The starting design is an antibody Fv set against a zinc-ribbon domain-containing protein from Bacillales. Its heavy chain meets a short helix, while its light chain spreads over the neighboring loops and a second helix.

Target: MTQTNDKLTCIKCGFEPEYESAEFCMNCGYELDSNYCTNDHCMSRNNGERIPLPSYACFCDGCGSESTYYLDGFISPSNVDRN

Starting design: VH: DVQLQESGPSLVKPSQTLSLTCSVTGDSVENDFWSWIRKFPGNRLEYMGYVNDEGDTYYNPSLKSRISITRDTSKNQYYLDLNSVTTEDTATYYCANLSLTYWGQGTLVTVSA VL: DIVLTQSPATLSVTPGNSVSLSCRASQSVSSFLHWYQQKSHESPRLLIKYISRLESGIPSRFSGSGSGTDFTLSINSVETEDFGMYFCQQGMTLPITFGGGTKLEIK

All structures are computed, and each mutation's effect is inferred from a predicted interface rather than measured. Numbering is sequential along each chain, not an antibody scheme. Binder residues are marked heavy or light; the rest are the target's.

At the short helix, heavy Asp32, Tyr50 and Ser99 hydrogen-bond to target His41, Ser44 and Asp40 respectively. Heavy Phe33 and heavy Leu98 pack alongside, and heavy Asp53 pairs with Arg45. Light Phe32 lies among Tyr36, Thr38, Arg50 and Thr68, while light Ser30 bonds to Asp33 and light Ser31 to Asp72.

Relative to the starting design, the first trial, light Ser31Ile + light Phe32Tyr, is predicted to bind far worse. Isoleucine cannot keep the hydrogen bond to Asp72, and the added hydroxyl may crowd the ring's surroundings. The variant cannot be placed reliably on the target, however, so both explanations are conjecture.

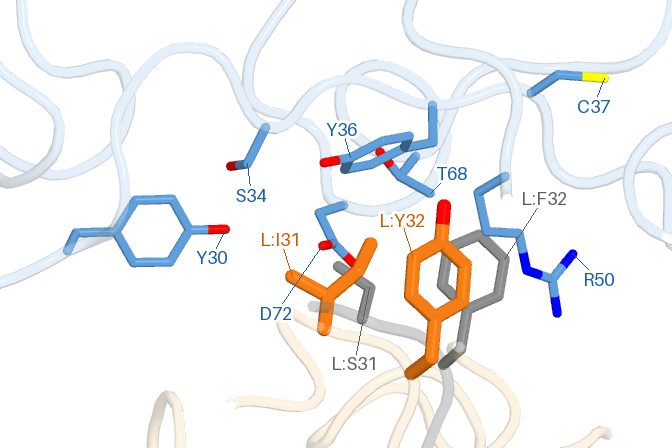
Light Ser31Ile + light Phe32Tyr, with old side chains gray, new ones orange, and target residues including Tyr36, Arg50, Thr68 and Asp72 blue. The close-ups each come from a single predicted structure, whose polar contacts are dashed; the text goes by what most predictions agree on, which may be fewer bonds.

Heavy Leu98Ser + light Phe32Ile gives a binder predicted to be on par with the starting design, which remains the current lead. The serine only grazes Asp40, and the isoleucine keeps just Thr38. The pose shifts, trading hydrogen bonds to the Asp40, His41 and Ser44 side chains for bonds to the Ser44 backbone, so rearrangement may offset the lost packing.

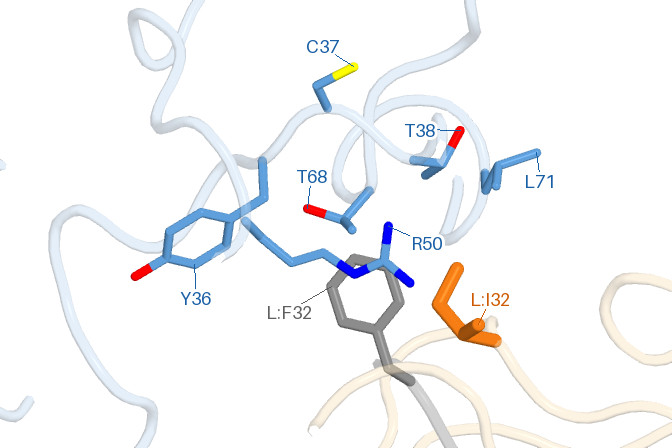
Light Phe32Ile among target Tyr36, Thr38, Arg50 and Thr68.

If the binder takes on heavy Phe33Tyr + light Ser31Lys, its engagement is expected to improve. The tyrosine still rests against His41 and Ser44 and adds a hydrogen bond to Arg45. The lysine stays on Thr68 and turns serine's hydrogen bond with Asp72 into a salt bridge. Light Ser67 also gains a bond to Glu31. Either mutation could be responsible, and both are carried forward.

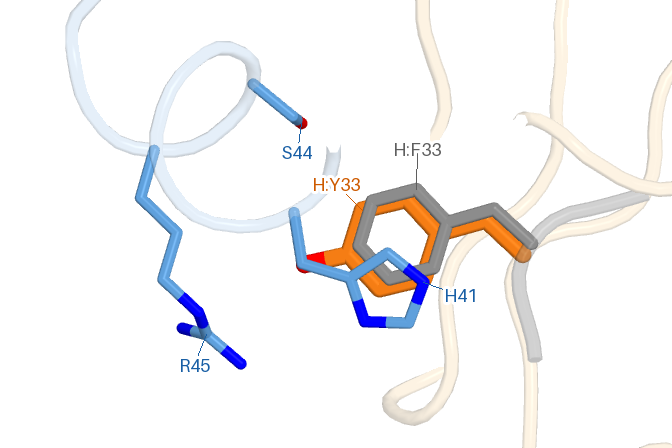
Heavy Phe33Tyr beside target His41, Ser44 and Arg45.

Carrying heavy Asp32Tyr + heavy Tyr50Trp + light Tyr50Arg, the Fv is modelled as a weaker binder than the current lead. Heavy Tyr32 gives up the hydrogen bond to His41, and the tryptophan touches Ser44 without bonding to it. The arginine leaves Thr38 and only brushes Leu71. New contacts elsewhere apparently fail to cover these losses.

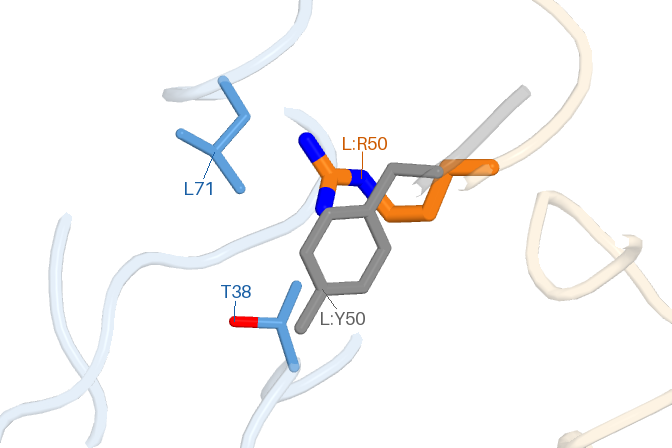
Light Tyr50Arg with target Thr38 and Leu71.

Between the current lead and the heavy Asp32Gln + light Gly91Glu variant, the better predicted binder is the current lead. The glutamine loses the His41 bond. The glutamate keeps glycine's backbone bond to Arg50 and adds a salt bridge there, but it also sits close to the negative Asp40, where repulsion may cancel that gain.

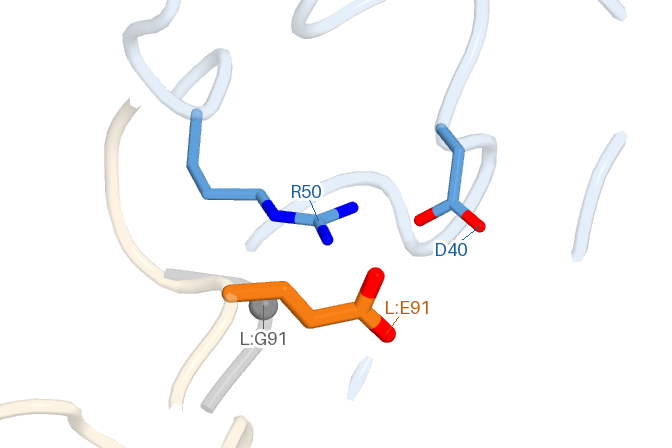
Light Gly91Glu with target Asp40 and Arg50.

With heavy Glu54Asp + light Lys31Ser included, the binder is expected to underperform the current lead. Neither acid at heavy 54 makes a lasting target contact, while the serine returns the Asp72 salt bridge to a neutral side chain's hydrogen bond. Losing the positive charge is the likelier cause.

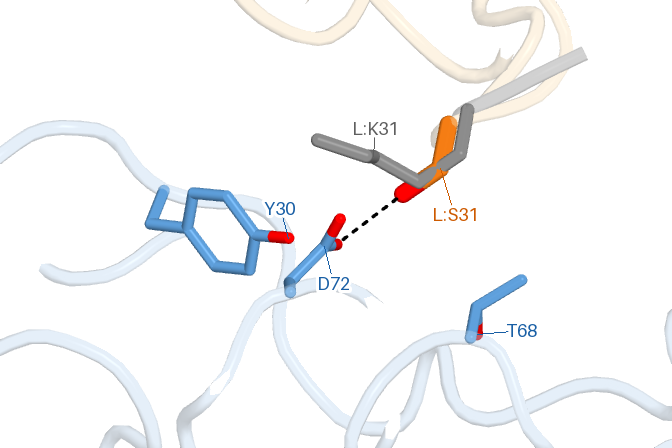
Light Lys31Ser near target Tyr30, Thr68 and Asp72.

Relative to the current lead, heavy Asp32Asn + heavy Leu98Phe is predicted to bind worse. Phenylalanine extends leucine's packing from Asp40 to His41 and Met43, but asparagine, though nearly aspartate's shape, hardly engages His41. This suggests that the carboxylate itself matters, although the larger ring could carry its own cost.

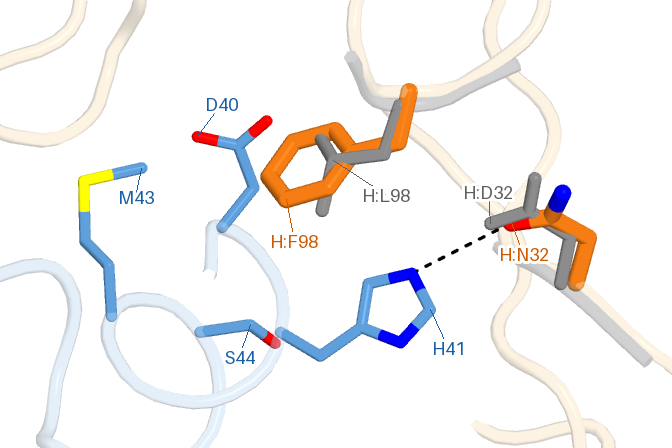
Heavy Asp32Asn + heavy Leu98Phe beside target Asp40, His41, Met43 and Ser44.

Heavy Leu98Tyr + light Ser30Gln gives a far poorer predicted binder than the current lead. The tyrosine reaches His41 as well as Asp40. The glutamine stays against Tyr36 but exchanges serine's bond to Asp33 for one to the Ser34 backbone. Extra bulk may be unwelcome at either site, but the contacts do not explain so large a drop.

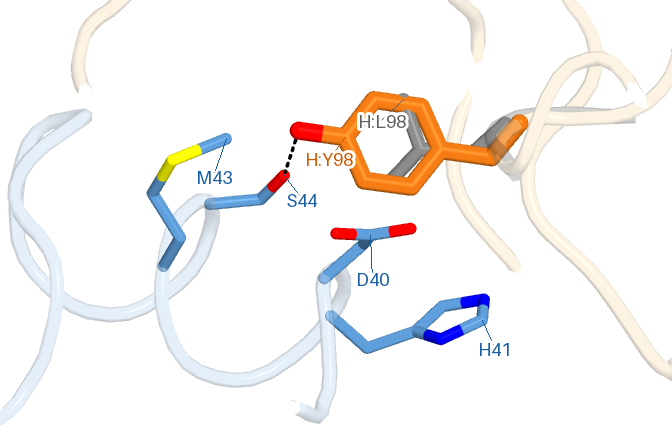
Heavy Leu98Tyr beside target Asp40, His41, Met43 and Ser44.

If the binder takes on heavy Tyr50Phe + heavy Asp53Glu + light Phe32Tyr, its engagement is expected to be severely impaired. There is no dependable pose to inspect. Heavy Phe50 lacks the hydroxyl that bonded to Ser44, while heavy Asp53 was only skimming Arg45. Both trials containing light Tyr32 leave the pose uncertain, which casts suspicion on it without isolating it.

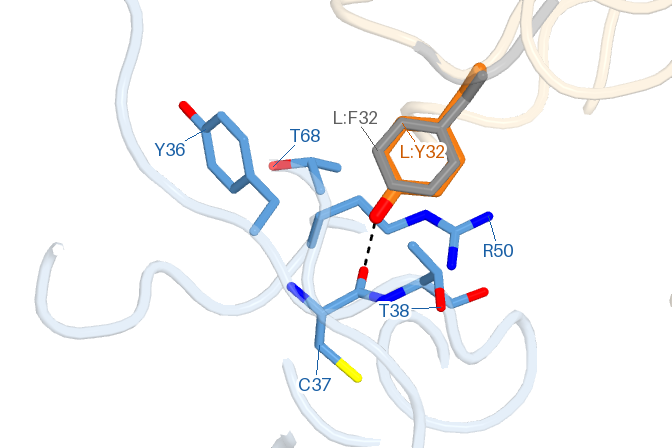
Light Phe32Tyr among target Tyr36, Thr38, Arg50 and Thr68.

Carrying light Ser28Arg + light Leu94His, the Fv is modelled as a stronger binder than the current lead. Where serine had no stable contact, arginine forms salt bridges with Glu23 and Glu31 and bonds to the Leu32 backbone. The histidine keeps leucine's contacts with Met43 and Gly48 and adds Ser44, and the light Gly68 backbone now bonds to Glu31. Recruiting the acidic patch is a plausible reason, though the histidine may contribute. Both mutations join the current lead.

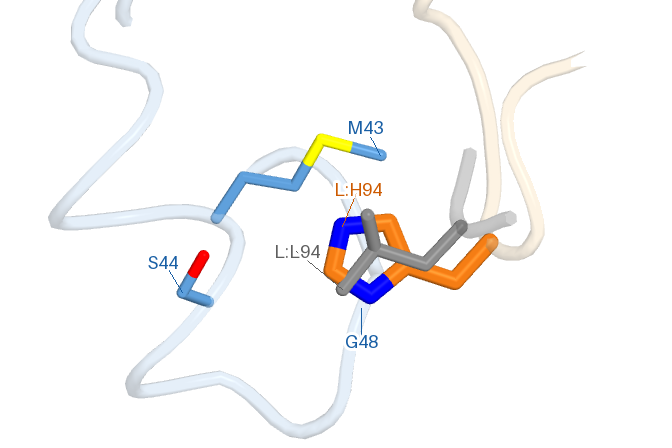
Light Leu94His with target Met43, Ser44 and Gly48.

Between the current lead and the heavy Tyr33Phe + light Tyr50Ile variant, neither is predicted to bind better. Heavy Phe33 packs against Arg45 instead of bonding to it, and heavy Tyr50 loses its Ser44 bond, but heavy Asp53 gains a possibly compensating salt bridge to Arg45. The isoleucine still touches Thr38, without tyrosine's backbone bond there or its Leu71 contact. Neither replaced tyrosine looks indispensable, and the current lead stands.

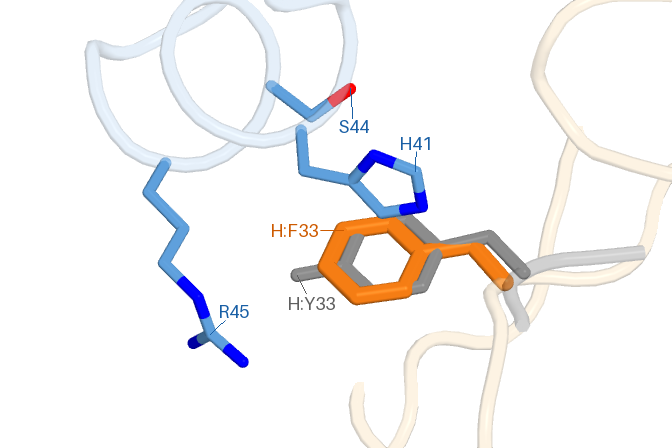
Heavy Tyr33Phe beside target His41, Ser44 and Arg45.

With light Ser30Gly + light Lys31Ser included, the binder is expected to fall behind the current lead. Glycine surrenders the Asp33 hydrogen bond and the Tyr36 packing, and serine again forfeits the Asp72 salt bridge. Light Arg28 picks up a salt bridge to Asp33, apparently too little to make up the difference.

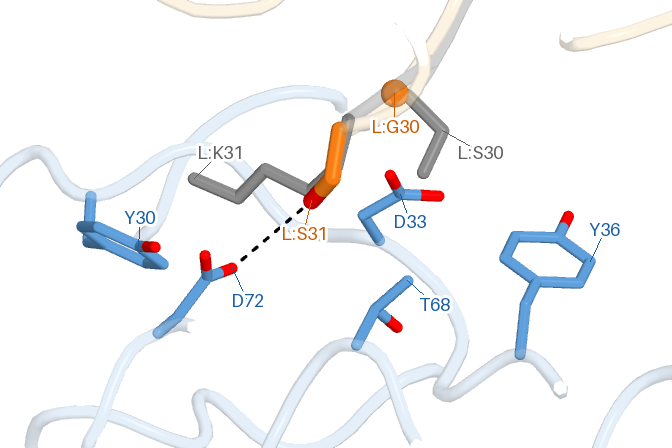
Light Ser30Gly + light Lys31Ser near target Asp33, Tyr36, Thr68 and Asp72.

Relative to the current lead, light Arg28Phe + light Met92Tyr is predicted to bind about the same. Phenylalanine replaces arginine's salt bridges with packing against Glu31 and Asp33. The tyrosine loses methionine's Arg50 contact but adds a hydrogen bond to Tyr36. Either packing can substitute for charge at light 28, or one mutation offsets the other. Neither is kept.

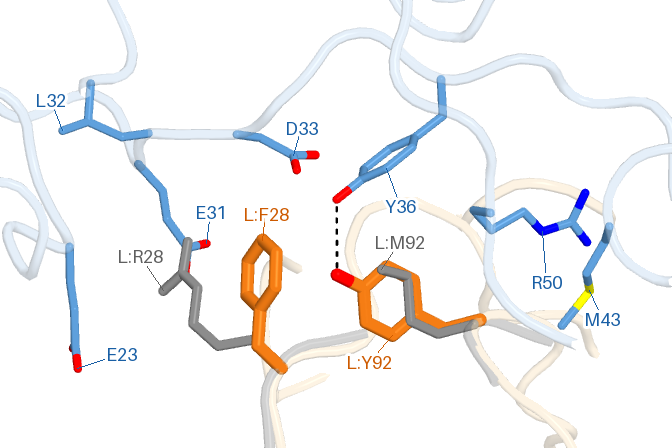
Light Arg28Phe + light Met92Tyr with target Glu23, Glu31, Asp33, Tyr36 and Arg50.

Heavy Asp32Tyr + light Arg28Glu + light Thr93Ser gives a far poorer predicted binder than the current lead. The glutamate puts negative charge beside Glu23 and Glu31, where arginine had salt bridges, and the tyrosine again loses His41. Light 93 stays marginal near Met43 and Gly48, though light His94 slips off Ser44. Repulsion added to a lost hydrogen bond could explain the size of the fall.

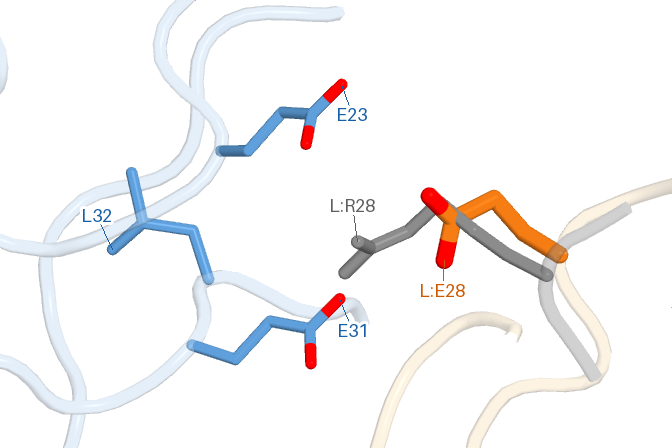
Light Arg28Glu near target Glu23, Glu31 and Leu32.

If the binder takes on light Tyr50Leu + light Arg53Lys + light Leu54Ser, its engagement is expected to be enhanced. The lysine preserves arginine's packing and backbone bond at Leu71 and adds a salt bridge to Asp72. Light Leu50 only skims Thr38 and Leu71, light 54 has no steady contact either way, and heavy Tyr33 loses its Arg45 bond. The new charge pair plausibly outweighs those losses, but it is not tested alone, and all three mutations are kept.

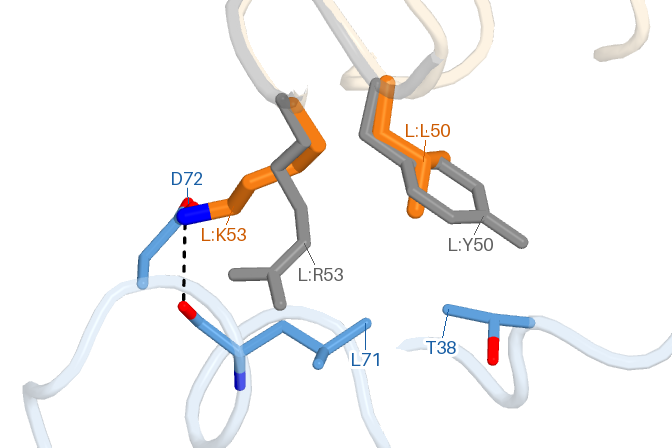
Light Tyr50Leu + light Arg53Lys with target Thr38, Leu71 and Asp72.

That variant is the best of the run and is predicted to bind far better than the start. It carries heavy Phe33Tyr and, on the light chain, Ser28Arg + Ser31Lys + Tyr50Leu + Arg53Lys + Leu54Ser + Leu94His.

Final design: VH: DVQLQESGPSLVKPSQTLSLTCSVTGDSVENDYWSWIRKFPGNRLEYMGYVNDEGDTYYNPSLKSRISITRDTSKNQYYLDLNSVTTEDTATYYCANLSLTYWGQGTLVTVSA VL: DIVLTQSPATLSVTPGNSVSLSCRASQRVSKFLHWYQQKSHESPRLLIKLISKSESGIPSRFSGSGSGTDFTLSINSVETEDFGMYFCQQGMTHPITFGGGTKLEIK

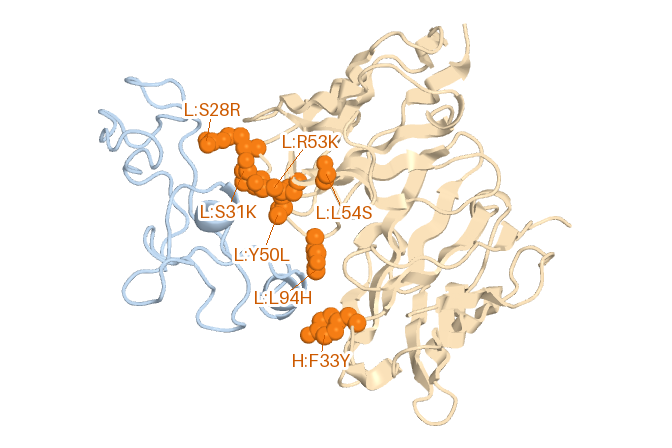
The final complex, with the target pale blue, the binder pale orange, and side chains that differ from the start as orange spheres.

The predictions favor, above all, positive charge facing this target's acidic residues: lysines at light 31 and light 53 for Asp72, and arginine at light 28 for Glu23 and Glu31. Every improvement adds such a pairing, although always alongside other mutations.

They also favor keeping the short hydrogen-bonding side chains, heavy Asp32 for His41 and light Ser30 for Asp33. Around these, the best design holds the short helix with an aromatic ring at heavy 33, hydroxyls from heavy Tyr50 and heavy Ser99, and packing from heavy Leu98 and light His94. Light Phe32 and light Met92 lay hydrophobic surface against Tyr36 and Arg50. Light 50 appears more forgiving, as variants with leucine or isoleucine there hold up.

The changes to avoid, on this computed and mostly combined evidence, are an acid at light 28 or light 91 near the target's own carboxylates, replacement of heavy Asp32, loss of the charge at light 31, tyrosine at light 32, and an aromatic ring at heavy 98. Added bulk is no reliable substitute for a well-placed charge or hydrogen bond.